Mutating a nanobody against an Aeromonas ParE-like toxin

A glutamine projects from a helix of the target, a ParE-like toxin domain-containing protein from Aeromonas, so near a neighbouring strand that one binder residue can reach both. A nanobody (VHH) directed at this site was mutated in successive candidates, each built on the current lead and compared with it. All structures and effects on binding were predicted by computer, and none was measured.

Target sequence: MRGLMDNTTKGNAMDGFRCIGRIPAAIQEKAASLLTSQRPRRLTHCRADVIDVGLRYRLFRPLKSREFQLMTHERYNTAVSRNRR

Starting nanobody: EVQLVESGGGLVEAGGSLRLSCVASGLTPGILVMAWFRQVPGQEREFVSHIFWSSGSTYYADSVKGRFTISRDNAKNAMYLQMNELKPDDTAVYYCAAARSYIDRYGESVVKFFWGQGTQVTVSS

A model of the two together, with the target as the first chain:
């Protein structure tokens, strides 16, 4: 995108997230809004990015993955343990 | 096919106002949130505002609170950004974005983001 908008660019989809298990629709909305409004934090002892979605949910992305995974905090704790250096 | 079309950009003096529009097609059903971002050449895209599609609840970046207002018209699949008290620092290309939920071929819920082509806003001092 440059100058007075070059409209020849194709493709306007981007990465988002995948729900791990059943996630309430309201939580999916909140997760989507947080991805558009916040920078993920980088985990010090794990090669991953994370965003808190309230107290009970997390958006989690190992650095080698192209997409975030939206999951419960319990499942997130398991995922962090498996992704330690 | 998802398509987002922005309009309403232009040149305006500092202190002035502009109203941006974004019309979405191909997104229904499944729209979760629509948003405005802006980008200055050489910088990352910056979040401006979003609106939850079903409830109408809104959120704003601190740099625009009190000056910008996001709204929607569900019947027209349209989103608007009223920009008041514009400052030279608001100069950027403004992008409409949407998050859409769908069920993939494996039965899993997936949310993807889509972007418009952008509309230039230039605020002169």
């Amino acid at each position: 995108m440059r100058g007075l908008m070059d409209n020849t660019t194709k493709g306007n989809a981007m990465d988002g997230f995948r729900c791990i298990g059943r996630i309430p629709a309201a939580i999916q909305e909140k997760a989507a809004s947080l991805l558009t409004s916040q920078r993920p934090r980088r985990l010090t002892h794990c090669r991953a990015d994370v965003i808190d979605v309230g107290l009970r949910y997390r958006l989690f992305r190992p650095l080698k993955s192209r997409e975030f995974q939206l999951m419960t905090h319990e499942r997130y704790n398991t995922a962090v343990s498996r992704n330690r250096r | 096919e998802v398509q987002l079309v922005e309009s309403g950009g232009g040149l305006v003096e500092a202190g002035g106002s502009l109203r941006l529009s974004c019309v979405a097609s191909g997104l229904t059903p499944g729209i979760l949130v629509m948003a405005w971002f802006r980008q200055v050449p050489g910088q990352e895209r910056e979040f401006v505002s979003h609106i939850f599609w079903s409830s109408g609840s809104t959120y704003y970046a601190d740099s625009v609170k009190g000056r910008f207002t996001i709204s929607r018209d569900n019947a027209k699949n349209a989103m608007y950004l009223q920009m008041n008290e514009l400052k030279p620092d608001d100069t950027a290309v403004y992008y409409c974005a949407a998050a859409r939920s769908y069920i993939d071929r494996y039965g899993e819920s997936v949310v993807k983001f889509f972007w418009g082509q952008g509309t230039q806003v230039t605020v002169s001092s």

Numbering runs sequentially along each chain and follows no antibody scheme. In the starting model, the binder's CDR3 lay along the target strand, with S109 and V111 making backbone hydrogen bonds to target C19 and F17. S109 also hydrogen bonded to the glutamine, Q28, while binder D104 and E108 formed salt bridges with target R18. Binder L32 in CDR1, H50 and F52 in CDR2, and F113 in CDR3 helped cover the target helix from Q28 to T36.

The first candidate changed P to S at position 29, E to R at position 108 and S to N at position 109, and it was predicted to bind better. Position 29, in CDR1, had no steady contact before or after. N109 kept the serine's bonds to target C19 and Q28, and binder H50 gained a hydrogen bond to target T36. R108 rested against target R18 despite their like charges, and both salt bridges to R18 disappeared. These contacts did not readily explain the gain, and no single mutation could be credited. All three were carried forward in the current lead.

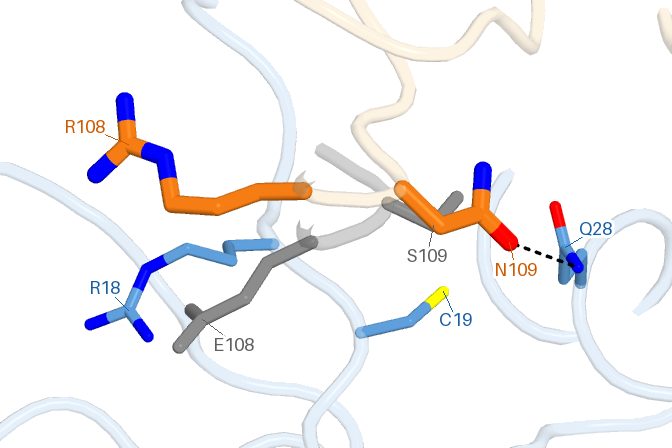
S to N at position 109 and E to R at position 108, with old side chains in gray, new ones in orange, and target R18, C19 and Q28 in blue. Only one of the repeated predictions is pictured each time, with dashes for its possible hydrogen bonds; the text follows the consensus of the predictions, so the two can differ.

Combining F to Y at position 52, Y to K at position 59 and V to L at position 111 greatly reduced predicted binding. Y52 added a hydrogen bond to target S33, K59 in CDR2 grazed target S37, and L111 reached target A32 while staying paired with F17. The nanobody also shifted, so the added contacts may have reflected crowding.

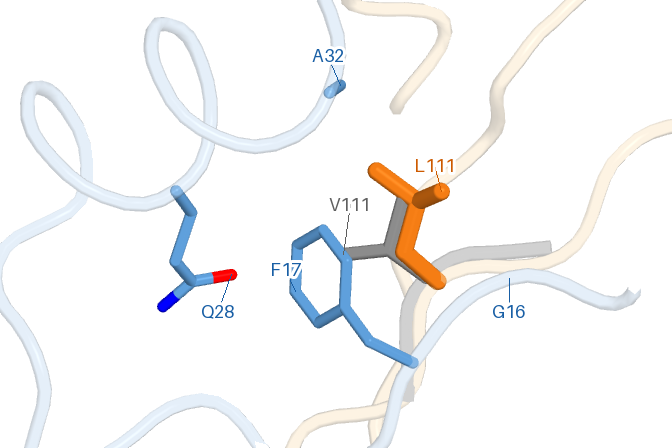
V to L at position 111, with target G16, F17, Q28 and A32.

A candidate with L to A at position 32, N to H at position 109 and F to Y at position 113 was predicted to bind far worse. H109 preserved the asparagine's contacts, but the small alanine lost target Q28 and hardly reached E29. Y113 made hydrogen bonds to the target backbone while giving up packing against M14, G16 and L35. Lost nonpolar contact at either position was a plausible cause.

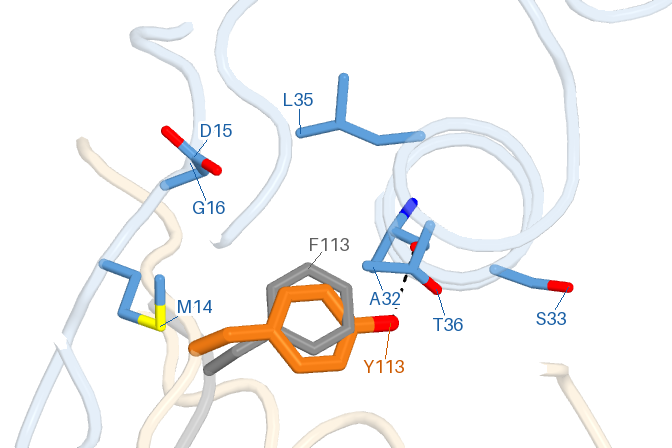
F to Y at position 113, among target M14, D15, G16, A32, L35 and T36.

Mutating L to I at position 32, S to N at position 101 and R to K at position 108 was expected to reduce affinity sharply. The isoleucine, which branches closer to the backbone than leucine, touched target E29 and A32 but no longer Q28. In CDR3, N101 kept the serine's hydrogen bond to target Q28, and K108 still lay against target R18. Binder S54 lost its bond to target E29, but these modest changes did not clearly account for so large a drop.

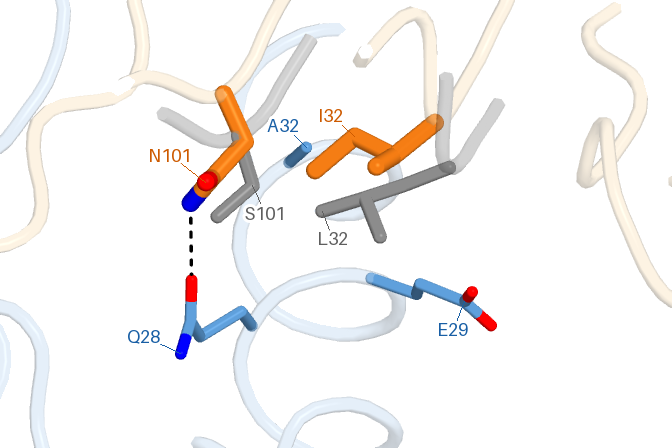
L to I at position 32 and S to N at position 101, with target Q28, E29 and A32.

With F to L at position 52, V to T at position 111 and F to S at position 113, predicted binding fell steeply. L52 and T111 kept their predecessors' partners. F113 had spanned target M14, G16, A32, L35 and T36, whereas serine reached only M14, and the pose moved. Removing a large ring from between the target's loop and helix probably contributed.

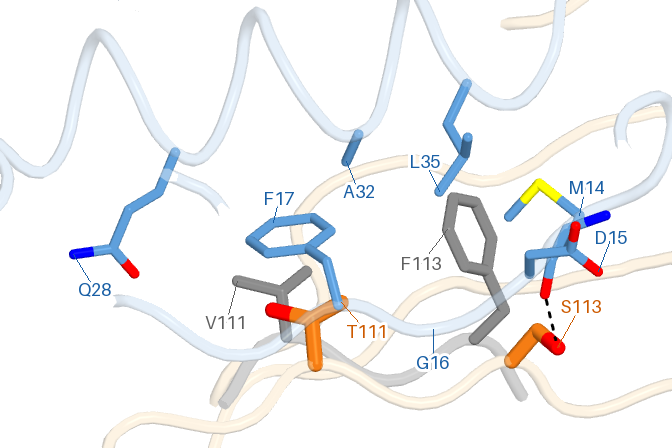
F to S at position 113 and V to T at position 111, near target M14, G16, F17, A32 and L35.

The next candidate carried L to S at position 32, S to K at position 101 and R to S at position 108, and was predicted to bind much worse. All three positions lost most or all of their contact, and target Q28 lost its hydrogen bonds from binder positions 101 and 109. The salt bridge from binder D104 to target R18 returned, apparently without making up the difference.

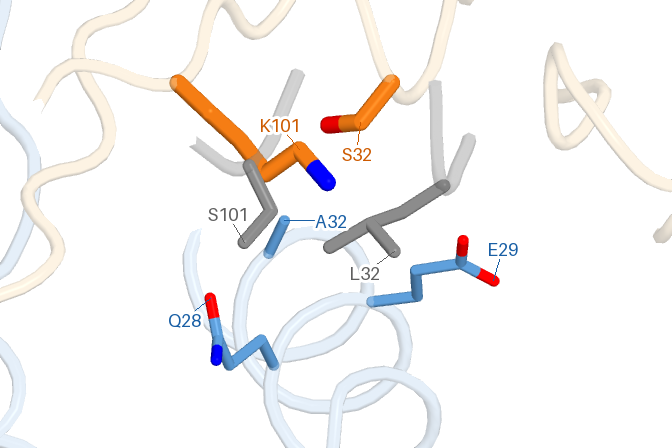
L to S at position 32 and S to K at position 101, with target Q28, E29 and A32.

Together, A to T at position 99, N to W at position 109 and V to F at position 110 were expected to reduce affinity greatly. These larger CDR3 side chains pressed against target A32, Q28 and R18, respectively. However, neither W109 nor binder S101 now hydrogen bonded to Q28, suggesting that extra packing was a poor substitute for polar partners to its amide.

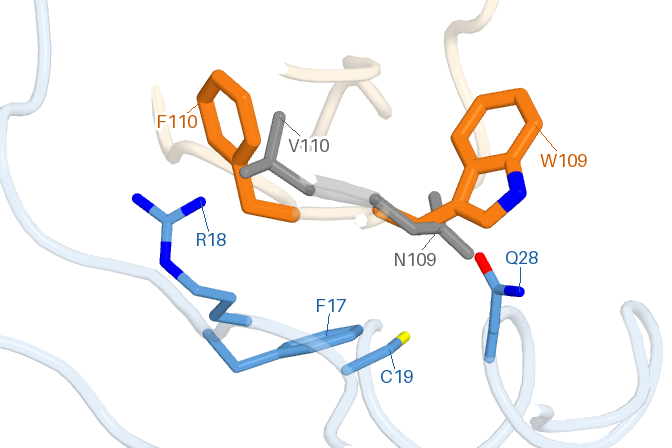
N to W at position 109 and V to F at position 110, beside target F17, R18, C19 and Q28.

On its own, F to I at position 113 left predicted binding about the same. Isoleucine lost the ring's contacts with target M14 and A32, but retained G16, L35 and T36 and gained a backbone hydrogen bond with D15. A sizeable aliphatic side chain therefore seemed able to stand in for the aromatic one. The current lead kept its phenylalanine.

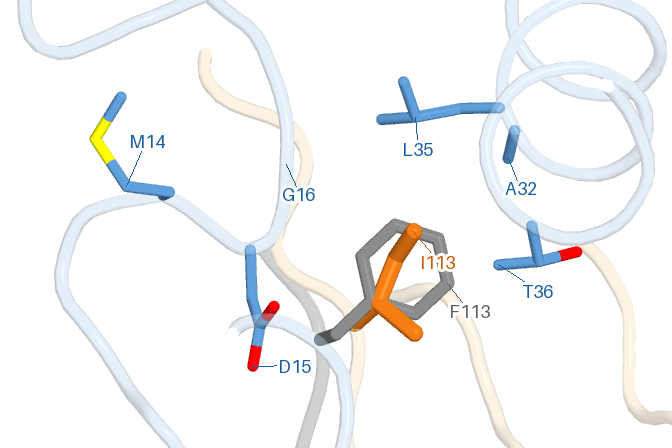
F to I at position 113, with target M14, D15, G16, A32, L35 and T36.

After a mutation of S to V at position 101, the nanobody was predicted to bind worse. The serine hydroxyl had hydrogen bonded to target Q28, which valine, with no polar group, merely brushed. Binder L32 also lost contact with Q28. This single change pointed to the value of a small polar residue beside the glutamine.

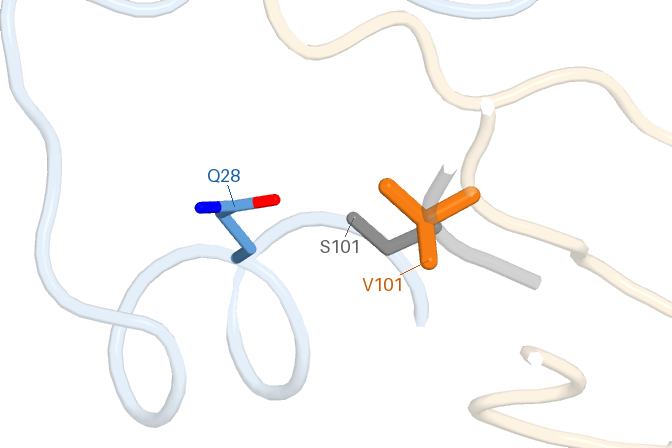
S to V at position 101, next to target Q28.

Changing N to M at position 109 reduced predicted binding. Methionine maintained the backbone bond and packing with target C19 but lost the hydrogen bond to Q28. Backbone pairing can survive many side-chain substitutions, so the missing asparagine amide was the likely cause.

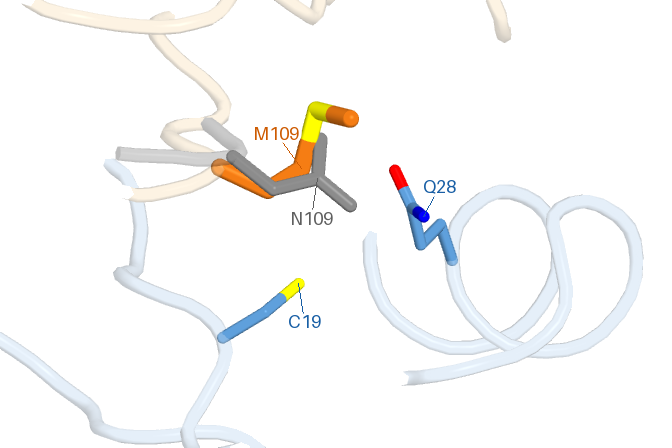
N to M at position 109, with target C19 and Q28.

The single mutation L to S at position 32 was expected to reduce affinity severely. Leucine had lain across target Q28 and E29, whereas serine scarcely met E29. The nanobody shifted, and its S101 lost the bond to Q28. Even polar side chains such as glutamine and glutamate have nonpolar stems, and leucine may have steadied the interface by resting on them.

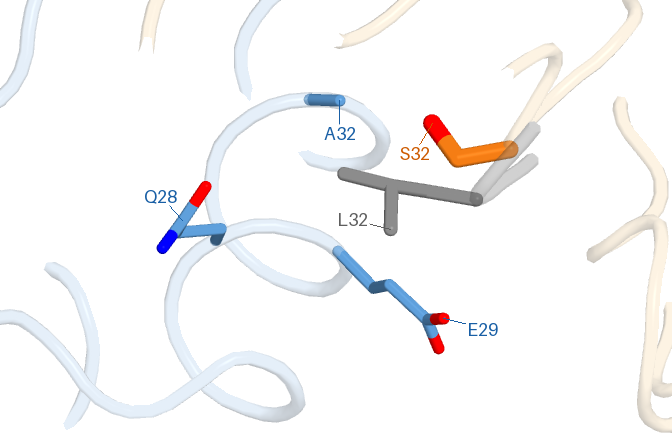
L to S at position 32, facing target Q28, E29 and A32.

A candidate combining S to D at position 54, S to Y at position 101 and F to N at position 113 was predicted to bind far worse. Its placement on the target was too uncertain for contacts to be read. On chemical grounds alone, an acid near target E29, a bulky ring near Q28 and a polar group near L35 could each have been unfavorable.

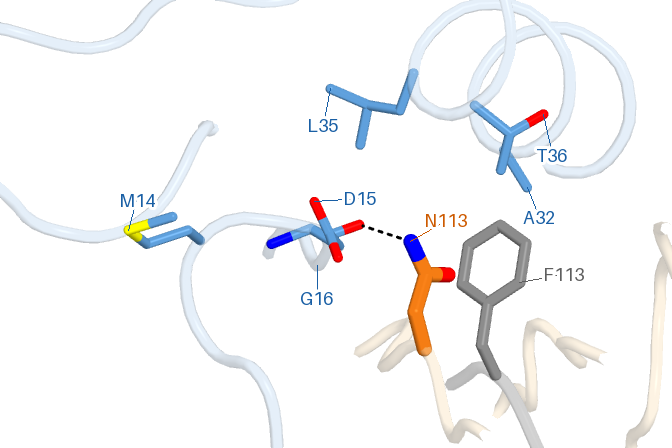
F to N at position 113, with target M14, G16, A32, L35 and T36.

When S to D at position 54 came with R to Y at position 108 and V to L at position 111, predicted binding was greatly reduced. In CDR2, D54 replaced a hydrogen bond to target E29 with a nearby like charge. Y108 only skimmed target R18 and C19, and L111 again reached target A32. The pose changed, and target Q28 lost its contacts with binder L32 and S101. Repulsion and crowding were both possible causes, but could not be separated.

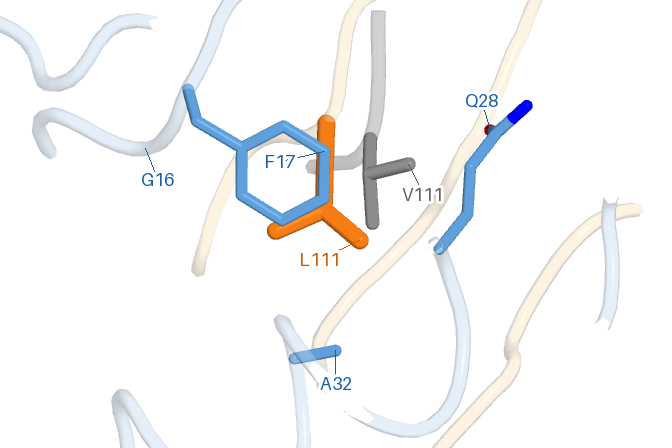
V to L at position 111, near target G16, F17, Q28 and A32.

The mutations H to V at position 50, A to V at position 99 and V to S at position 111 were expected to reduce affinity. V99 packed against target A32, and S111 added hydrogen bonds to the target backbone at G16 and F17. However, V50 could not keep the histidine's bond to target T36, and binder S101 lost its bond to target Q28. These losses may have outweighed the additions.

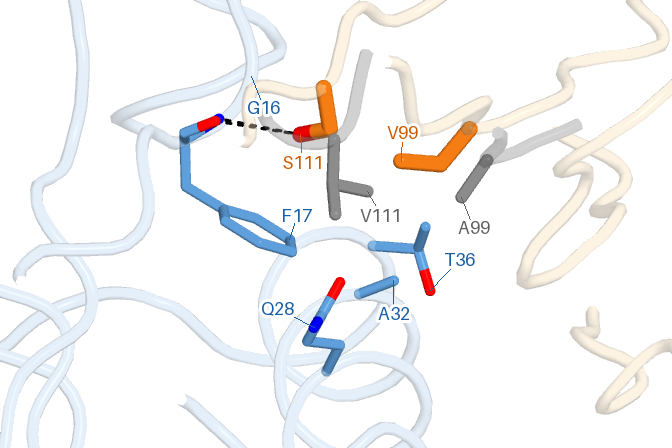
V to S at position 111 and A to V at position 99, with target G16, F17, Q28, A32 and T36.

With L to H at position 32, Y to Q at position 59 and F to I at position 113, the nanobody was predicted to bind much worse. H32 touched target E29 but not Q28, position 59 still made no lasting contact, and the pose shifted. I113 sat much as it had when tested alone. Because that mutation had been roughly neutral, suspicion fell mainly on the loss of the leucine.

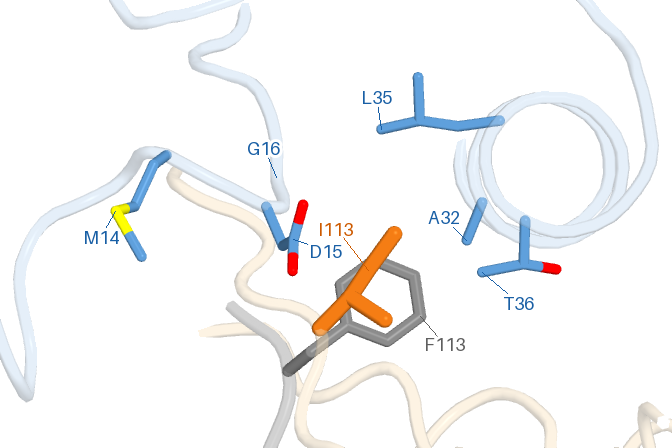
F to I at position 113, among target M14, D15, G16, A32, L35 and T36.

Mutating N to K at position 109 strongly reduced predicted binding. The backbone stayed paired with target C19, but lysine lay against Q28 without hydrogen bonding to it, and binder S101 lost its bond to Q28 as well. Losing both bonds might explain why lysine fared worse than methionine, which had lost only its own.

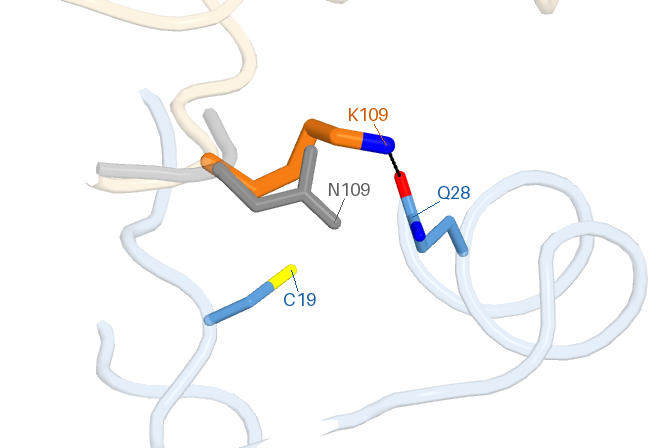
N to K at position 109, beside target C19 and Q28.

A candidate with only L to N at position 32 was predicted to bind far worse. Asparagine retained contact with target E29 but not Q28, and binder N109 lost its hydrogen bond to Q28. Since asparagine is fairly close to leucine in shape, the result suggested that nonpolar character mattered here too.

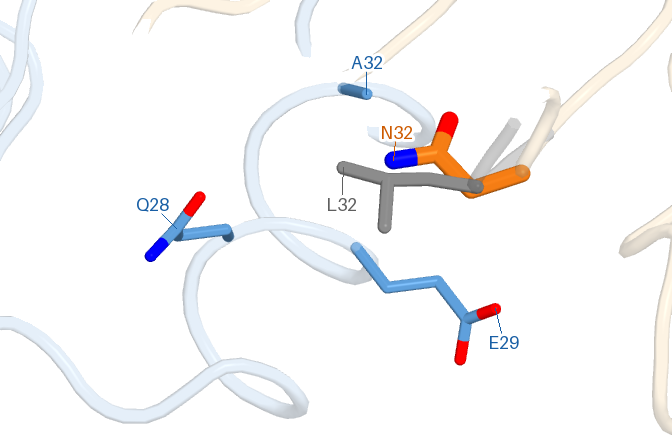
L to N at position 32, with target Q28, E29 and A32.

Changing F to R at position 52 was expected to enhance affinity. Arginine preserved the ring's packing against target E29 and S33, extended it to K30 and formed a salt bridge with E29. Binder H50 also gained a hydrogen bond to the backbone of target S33. The long side chain probably suited this spot because its stem covered the helix while its charged tip paired with the glutamate. This candidate became the current lead.

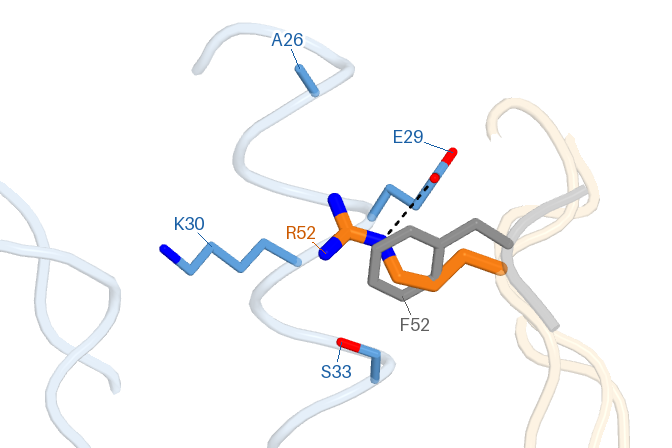
F to R at position 52, with target A26, E29, K30 and S33.

That lead was the best design overall and was predicted to bind far better than the starting nanobody. It carried P to S at position 29, F to R at position 52, E to R at position 108 and S to N at position 109, and its interface was modelled with confidence.

Final nanobody: EVQLVESGGGLVEAGGSLRLSCVASGLTSGILVMAWFRQVPGQEREFVSHIRWSSGSTYYADSVKGRFTISRDNAKNAMYLQMNELKPDDTAVYYCAAARSYIDRYGRNVVKFFWGQGTQVTVSS

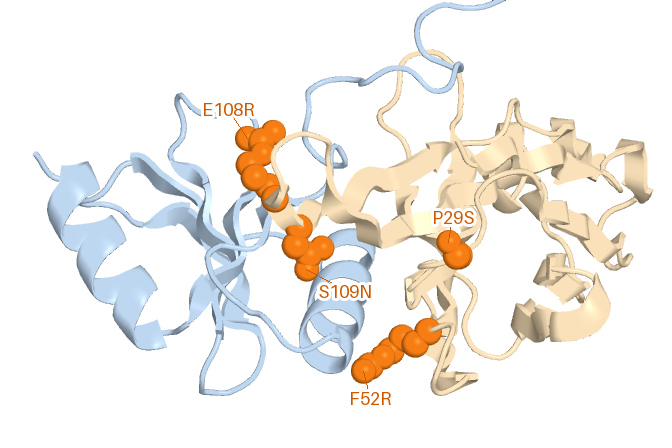
The final complex, with the target in pale blue, the binder in pale orange and side chains that differ from the start as orange spheres.

For this target, the predictions favor a binder that surrounds target Q28 with leucine at position 32 for packing, and with serine at 101 and asparagine at 109 for hydrogen bonds. They favor arginine at binder position 52, opposite target E29, and a large hydrophobic residue at 113, either phenylalanine or isoleucine, against target G16, L35 and T36. The best models also pair the binder backbone at 109 and 111 with target C19 and F17. Binder H50, S54, R108 and V111 are reasonable to keep, though they were only varied alongside other positions.

The predictions disfavor small or polar replacements for binder L32, valine at 101, and long side chains at 109 that give up the bond to target Q28. Less directly, the combined mutations argue against an acid at binder position 54, leucine at 111 and small polar residues at 113. Extra contacts elsewhere did not rescue predicted binding in any candidate that loosened the hold on target Q28.